Side-chain replacements in a minibinder against a bacterial plasmid stabilization protein

The target was a bacterial plasmid stabilization protein with the sequence: MITANFSSIPFIYIVSVLKSSIKYLSLLLLTDYRIFETDRFQKDLILIAKSGESKLYEKLKAYVYPQLKKHPHFGTNIKKLKNYTPPTWRYRIGSWRFFYEIDEQENIIFMIGAHHRSRAYR

The starting binder had the sequence: DPIPGESDDEHIARILWEEGAEFRARQRIFADGLSIMRTEWDSLSEGEQREVLRRYLAVARRFNRV

A model of the two together, with the target as the first chain:
Amino acid sequence: MITANFSSIPFIYIVSVLKSSIKYLSLLLLTDYRIFETDRFQKDLILIAKSGESKLYEKLKAYVYPQLKKHPHFGTNIKKLKNYTPPTWRYRIGSWRFFYEIDEQENIIFMIGAHHRSRAYR
Amino acid sequence: DPIPGESDDEHIARILWEEGAEFRARQRIFADGLSIMRTEWDSLSEGEQREVLRRYLAVARRFNRV
């Protein structure tokens, strides 16, 4: 199926489209790190929005993400949670915790989950 | 359930880790594809280039850039 799709589409065209996308991403990497949100994280954000915490989402996008893009490894609200490969990192905002992983090779941050301290996860 | 001595943050991180094994594999494939395309592309044969694209495209739509 995938092989048939590549056979049906000129390889040069696919490479050209992908190279254009990669060049665009490379230009945007003039900043330090790029942040991608996982499907799980986006589900958690929907729960935050439904709980009436719109200021929390705005703070995440306006203050936290710019901080993480420059210095994801340290800060008063940042903690490295050991024993995982790659390690899981946590950013705390009040009772909310935002978990992420870092791809050091490509300077990518994956936001993987969000959780409220006082809510039962179990 | 929490493990004795495990903090709340460690408990959540462990659950995310356990849930994310397949997801982390996709993250690795995505990041490797970007790395290879950025650094090694011109040294690859056409067959190797096709395989890199195949793996990258299979996972790329799962990642939402912000």
């Amino acid at each position: 199926m995938i092989t048939a799709n590549f056979s049906s589409i000129p390889f040069i065209y696919i490479v050209s489209v992908l190279k254009s996308s990669i060049k665009y991403l490379s230009l945007l990497l003039l900043t330090d790190y790029r942040i991608f949100e996982t499907d799980r994280f986006q589900k958690d954000l929907i729960l935050i929005a439904k709980s009436g915490e719109s200021k929390l989402y705005e703070k995440l996008k306006a203050y936290v993400y710019p901080q993480l893009k420059k210095h994801p490894h340290f800060g008063t609200n940042i903690k490295k949670l050991k024993n995982y490969t790659p390690p899981t990192w946590r950013y705390r905002i009040g009772s909310w915790r935002f978990f992420y992983e870092i791809d050091e090779q490509e300077n990518i941050i994956f936001m993987i989950g969000a959780h409220h301290r006082s809510r039962a996860y179990r | 359930d929490p493990i004795p001595g495990e903090s709340d943050d460690e408990h959540i991180a462990r659950i995310l880790w356990e849930e994310g094994a397949e997801f982390r594999a996709r993250q690795r494939i995505f990041a490797d594809g970007l790395s290879i395309m950025r650094t090694e592309w011109d040294s690859l044969s056409e067959g190797e280039q096709r395989e890199v694209l195949r793996r990258y495209l299979a996972v790329a739509r799962r990642f939402n850039r912000v």

Nothing was measured experimentally; all structures and binding effects were computational predictions.

The first design carried Arg61Pro in helix 2 of the binder, where the arginine had no lasting contact with the target. Following this replacement, the binder was predicted to bind more strongly, and it became the reference, the best design so far and the basis for the next. The proline made no lasting contact either. Binder Leu16 gained packing against target Arg40 and binder Arg65 left target Leu25, but the contacts did not clearly explain the gain.

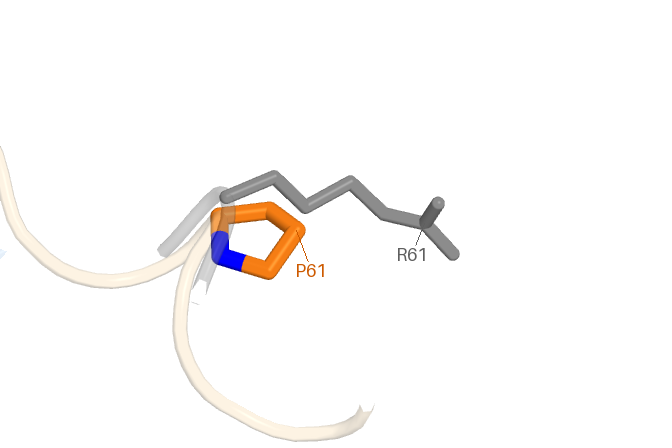
Arg61Pro, with the old side chain gray and the new one orange; target residues, blue in close-ups, are too distant to appear here. Only one of the repeated predictions is pictured each time, with dashes for its possible hydrogen bonds; some don't hold up in repeat predictions, and the text doesn't count them.

Val66Asp altered the binder's last residue, which formed a backbone hydrogen bond with target Ile35 and lay against Ile35, Glu37 and Tyr65. The variant's modelled grip was looser than that of the reference. The aspartate traded those contacts for a salt bridge with target Lys69, and the binder shifted, losing links to target Glu101 and Asp103 while forming others. A charged side chain probably suited this largely nonpolar site poorly.

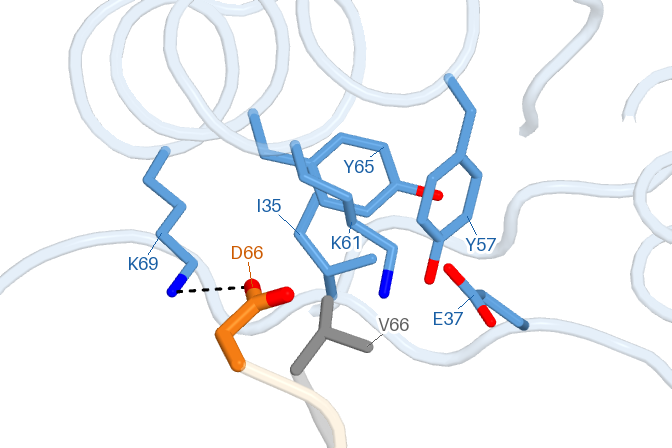
Val66Asp, with target residues including Ile35, Glu37, Tyr65 and Lys69.

The next design carried Ala31His in helix 1, where the alanine only grazed target Asp103, Glu106 and Ile108. The computed verdict was a severely impaired binder. No reliable binding arrangement emerged, possibly because the helix ran too close to the target to accommodate a ring.

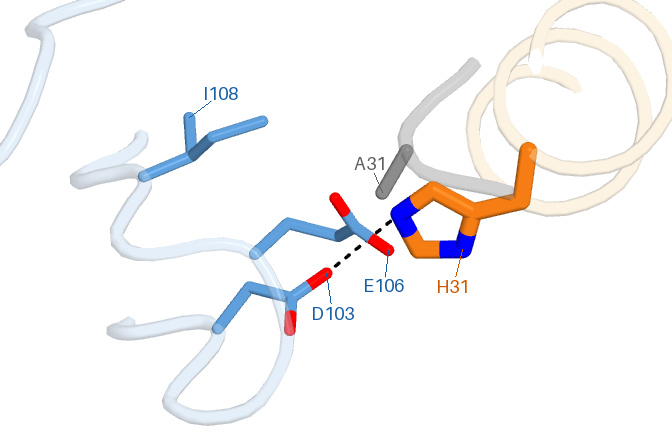
Ala31His beside target Asp103, Glu106 and Ile108.

Val66Met returned to the terminal valine and its site on target Ile35, Glu37 and Tyr65. When it was introduced, the predicted complex was much weaker, and the binder could not be placed with confidence. Methionine is also nonpolar, so the site appeared to favor the compact, branched shape of valine as well as its hydrophobicity.

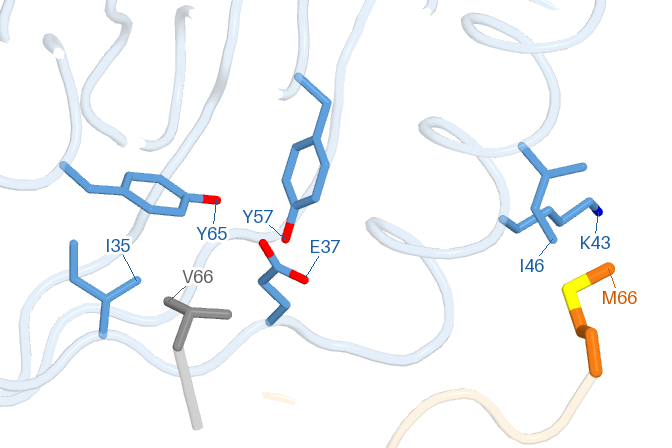
Val66Met laid onto the reference pose, with target residues including Ile35, Glu37 and Tyr65.

Leu34His replaced a helix 1 leucine that rested against target Phe36. It sharply lowered the predicted affinity. With no dependable model of the complex, new contacts could not be assigned, but a polar ring was probably a poor substitute for leucine against the aromatic surface.

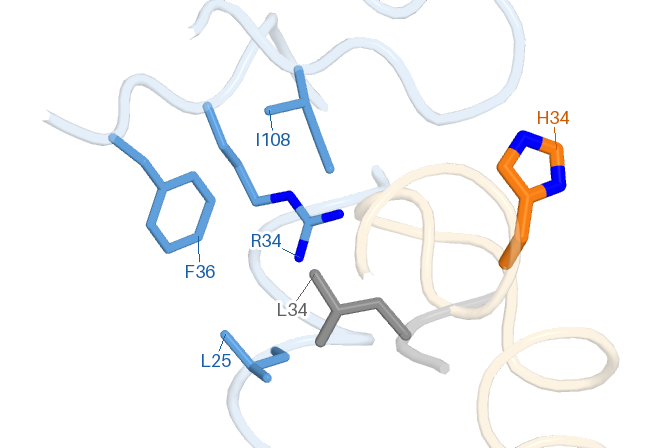
Leu34His laid onto the reference pose, with target Leu25, Arg34, Phe36 and Ile108.

Arg65Ala shortened a residue in the binder's strand that lay against target Phe36 and the similarly charged Arg34. The predicted binding was essentially unchanged, and the reference was retained. Alanine still touched Phe36, although contacts with target Arg40 and Asp103 were lost elsewhere. Relief of the charge repulsion may have offset the lost interactions.

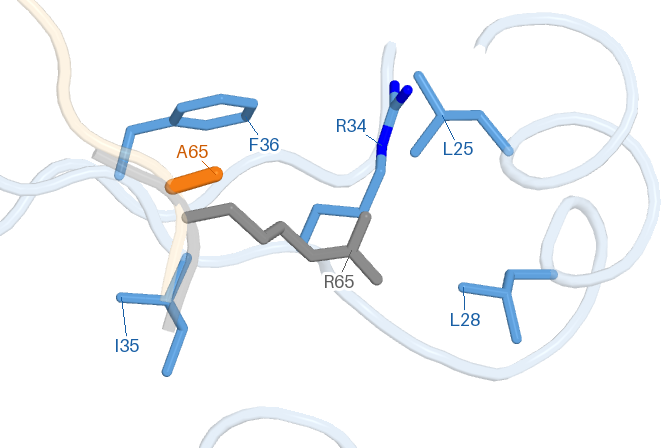
Arg65Ala, with target residues including Arg34, Ile35 and Phe36.

Ala31Glu revisited the alanine that lightly touched target Asp103, Glu106 and Ile108. Following this replacement, the binder was expected to bind more weakly. The glutamate packed against target Asp103 and Phe110, bringing two negative charges together, and binder Arg28 lost its salt bridge to Asp103. Repulsion probably contributed, although the histidine result suggested that limited space was the shared problem.

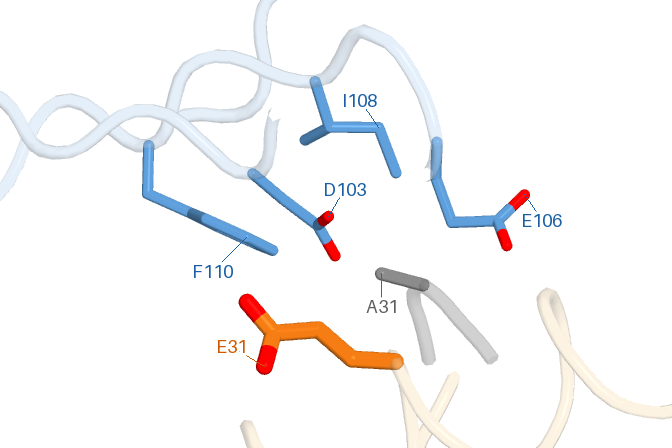
Ala31Glu beside target Asp103, Glu106, Ile108 and Phe110.

Arg28Ser replaced the helix 1 arginine that paired with target Asp103. The variant's predicted hold on the target was looser. Serine made no persistent contact and nothing else changed at the interface, so loss of the salt bridge was the likely cause.

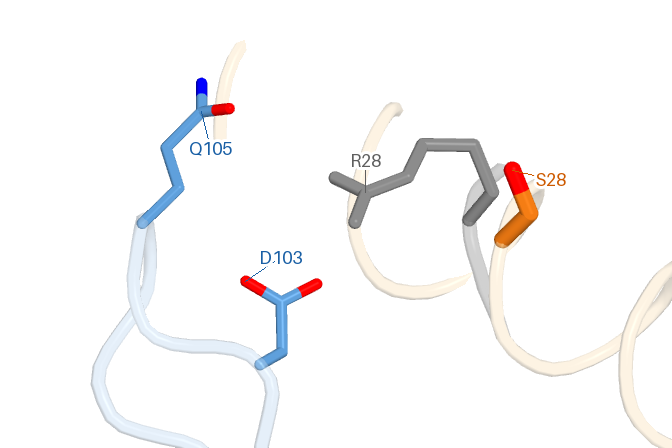
Arg28Ser near target Asp103 and Gln105.

The next design carried Leu34Val, again changing the leucine that met target Phe36. The computed verdict was a much poorer binder, for which no trustworthy placement was found. Since both a polar ring and a shorter nonpolar group fared badly, the length and shape of leucine seemed important for reaching Phe36.

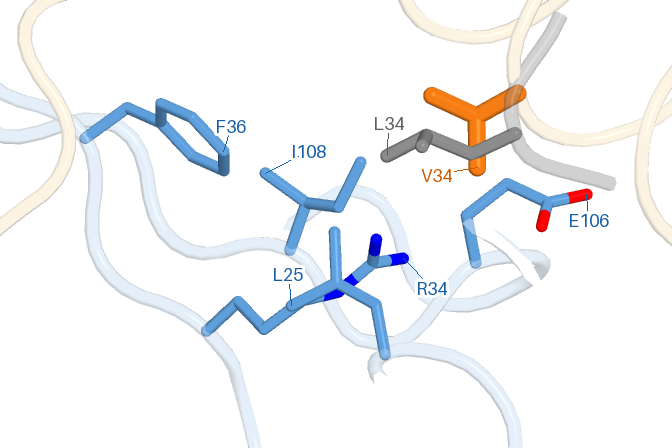
Leu34Val, with target residues including Arg34, Phe36 and Ile108.

Asn64Arg lay in the binder's strand, where the asparagine formed a backbone hydrogen bond with target Glu37 and touched Gln42. With arginine introduced, the modelled complex was much tighter, and this design became the reference. Arginine kept both contacts and added packing and a salt bridge with Glu37. Its longer hydrocarbon stem and better tendency to form strands may have helped, so the gain could not be assigned to charge alone.

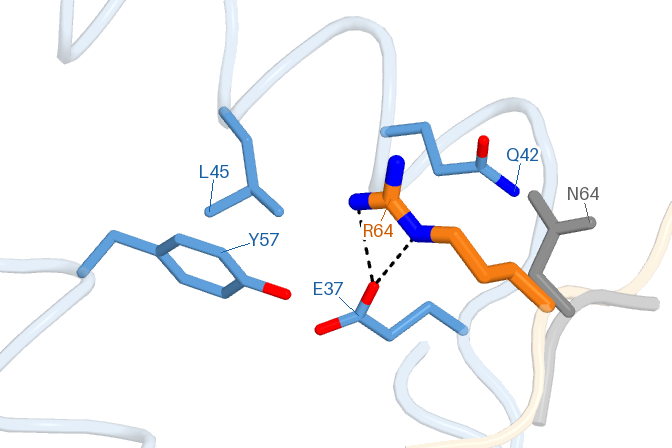
Asn64Arg with target Glu37, Gln42, Leu45 and Tyr57.

Asp8Asn removed a negative charge early in helix 1, at a residue with no stable target contact. It raised the predicted affinity and was carried forward in the reference. The asparagine brushed target Arg117, and binder Glu46 gained packing against target Phe11. These changes explained little, although neutralizing one residue in an acidic stretch of the binder may have eased local repulsion.

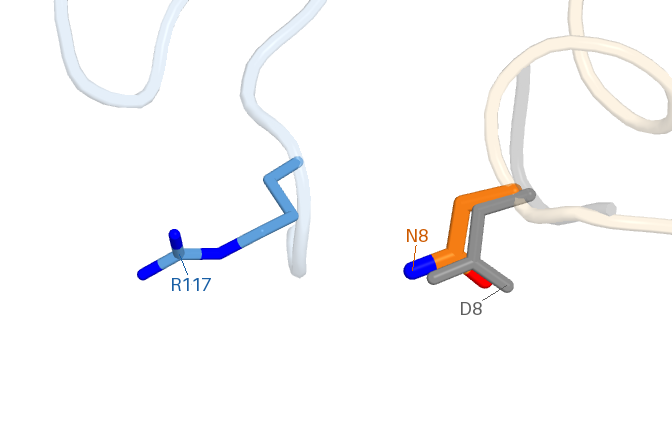
Asp8Asn near target Arg117, with the previous binder laid onto the new pose.

Arg64Ala truncated the arginine that paired with target Glu37 and lay against Glu37 and Gln42. The prediction was a large loss of binding. Alanine retained only the backbone hydrogen bond to Glu37, and binder Glu46 lost its contact with target Phe11. Backbone pairing thus seemed insufficient here without a side chain that reached the target.

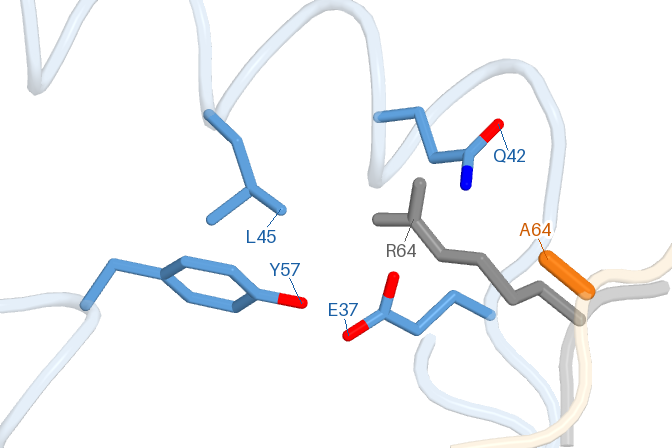
Arg64Ala with target Glu37, Gln42, Leu45 and Tyr57.

Arg62His changed the end of helix 2, where arginine engaged target Asp39 through packing, a backbone hydrogen bond and a salt bridge. Following the replacement, the binder was predicted to bind about as strongly as before, and the reference stood. Histidine kept the packing and backbone bond and exchanged the salt bridge for a hydrogen bond, apparently an adequate substitute.

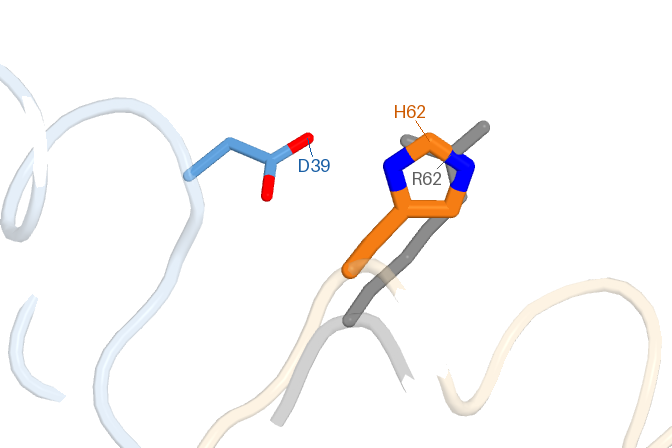
Arg62His beside target Asp39.

Phe23Arg replaced a helix 1 phenylalanine that rested on target Asp39 and Arg40. The variant's computed grip was tighter, and it became the reference. Arginine instead formed a salt bridge with Glu101 and packed against Ile112, both in target strands. This match of charged tip and nonpolar stem probably outweighed the losses, which included the salt bridge from binder Glu19 to target Arg40 and the packing of binder Glu46 on target Phe11.

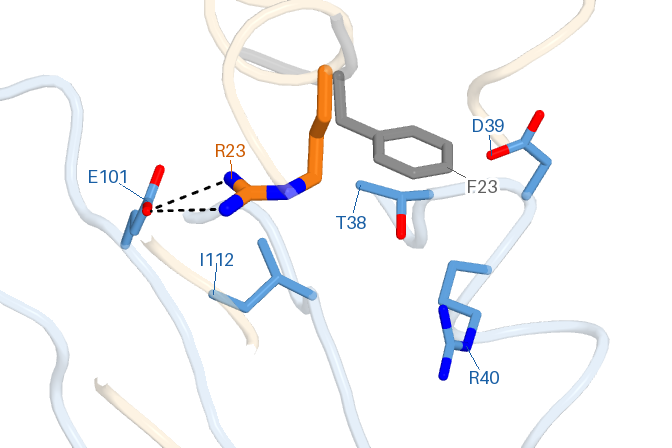
Phe23Arg with target Thr38, Asp39, Arg40, Glu101 and Ile112.

The next design carried Ile15Val in helix 1, where the isoleucine had no sustained target contact in the reference. The computed verdict was an equivalent binder, and the replacement was not kept. Valine only skimmed target Arg122, consistent with a peripheral position that tolerated a small change in size.

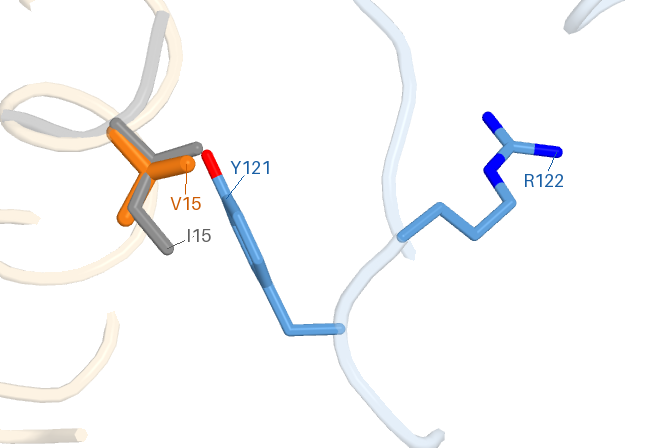
Ile15Val near target Tyr121 and Arg122.

Arg64Ile put a branched, nonpolar residue in place of the arginine that contacted target Glu37 and Gln42. When it was introduced, the predicted complex was about as tight as the reference, which was retained. Isoleucine kept the backbone bond to Glu37 and the packing on Gln42 without a salt bridge. Elsewhere, binder Ile12 gained contact with target Tyr121 and binder Arg62 lost its backbone bond to target Asp39. The charge at position 64 therefore appeared dispensable. Contacts alone did not distinguish isoleucine from the original asparagine, but isoleucine and arginine both offer more nonpolar surface and suit strands better than asparagine or alanine.

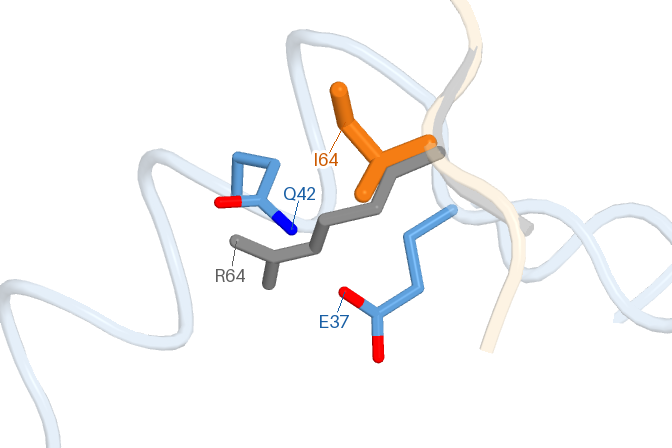
Arg64Ile with target Glu37 and Gln42, the previous binder laid onto the new pose.

The best design combined Arg61Pro, Asn64Arg, Asp8Asn and Phe23Arg. It had a confidently modelled interface and was predicted to bind far better than the starting binder. Its sequence was: DPIPGESNDEHIARILWEEGAERRARQRIFADGLSIMRTEWDSLSEGEQREVLRRYLAVAPRFRRV

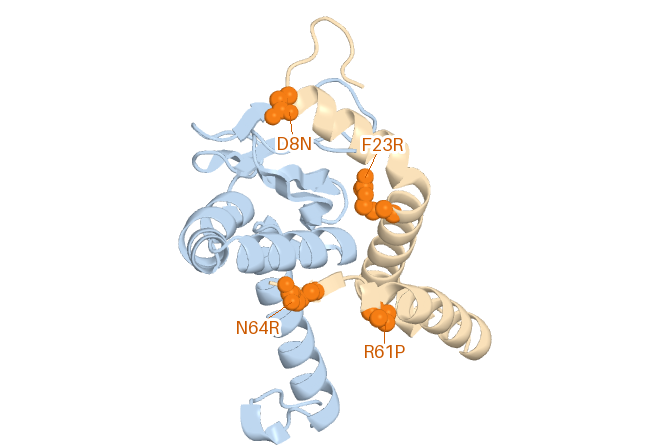
The final complex, with the target pale blue, the binder pale orange and the side chains that differ from the start as orange spheres.

Overall, the predictions favored a binder whose C-terminal residues paired, backbone to backbone, with target Ile35, Glu37 and Asp39. Along this binder segment they favored a hydrogen bond donor such as arginine or histidine at 62, a substantial, strand-compatible side chain such as arginine or isoleucine at 64, and a compact valine at 66. Proline was preferred to arginine at 61, and position 65 tolerated alanine.

In helix 1, the predictions favored asparagine over aspartate at 8, arginines at 23 and 28 facing target Glu101 and Asp103, a small residue at 31 and leucine at 34, although the last three positions were not among the final model's steady contacts. That model also placed binder Asp9 against target Arg90 and Arg97, binder Ile12 and Leu16 on target Phe99, and binder Phe30 and Phe63 on target Phe36 and Phe110; none of these was varied. The changes to avoid, by the same predictions, were bulk or negative charge at 31, histidine or valine at 34, serine at 28, alanine or asparagine at 64, and an acidic or longer side chain at 66.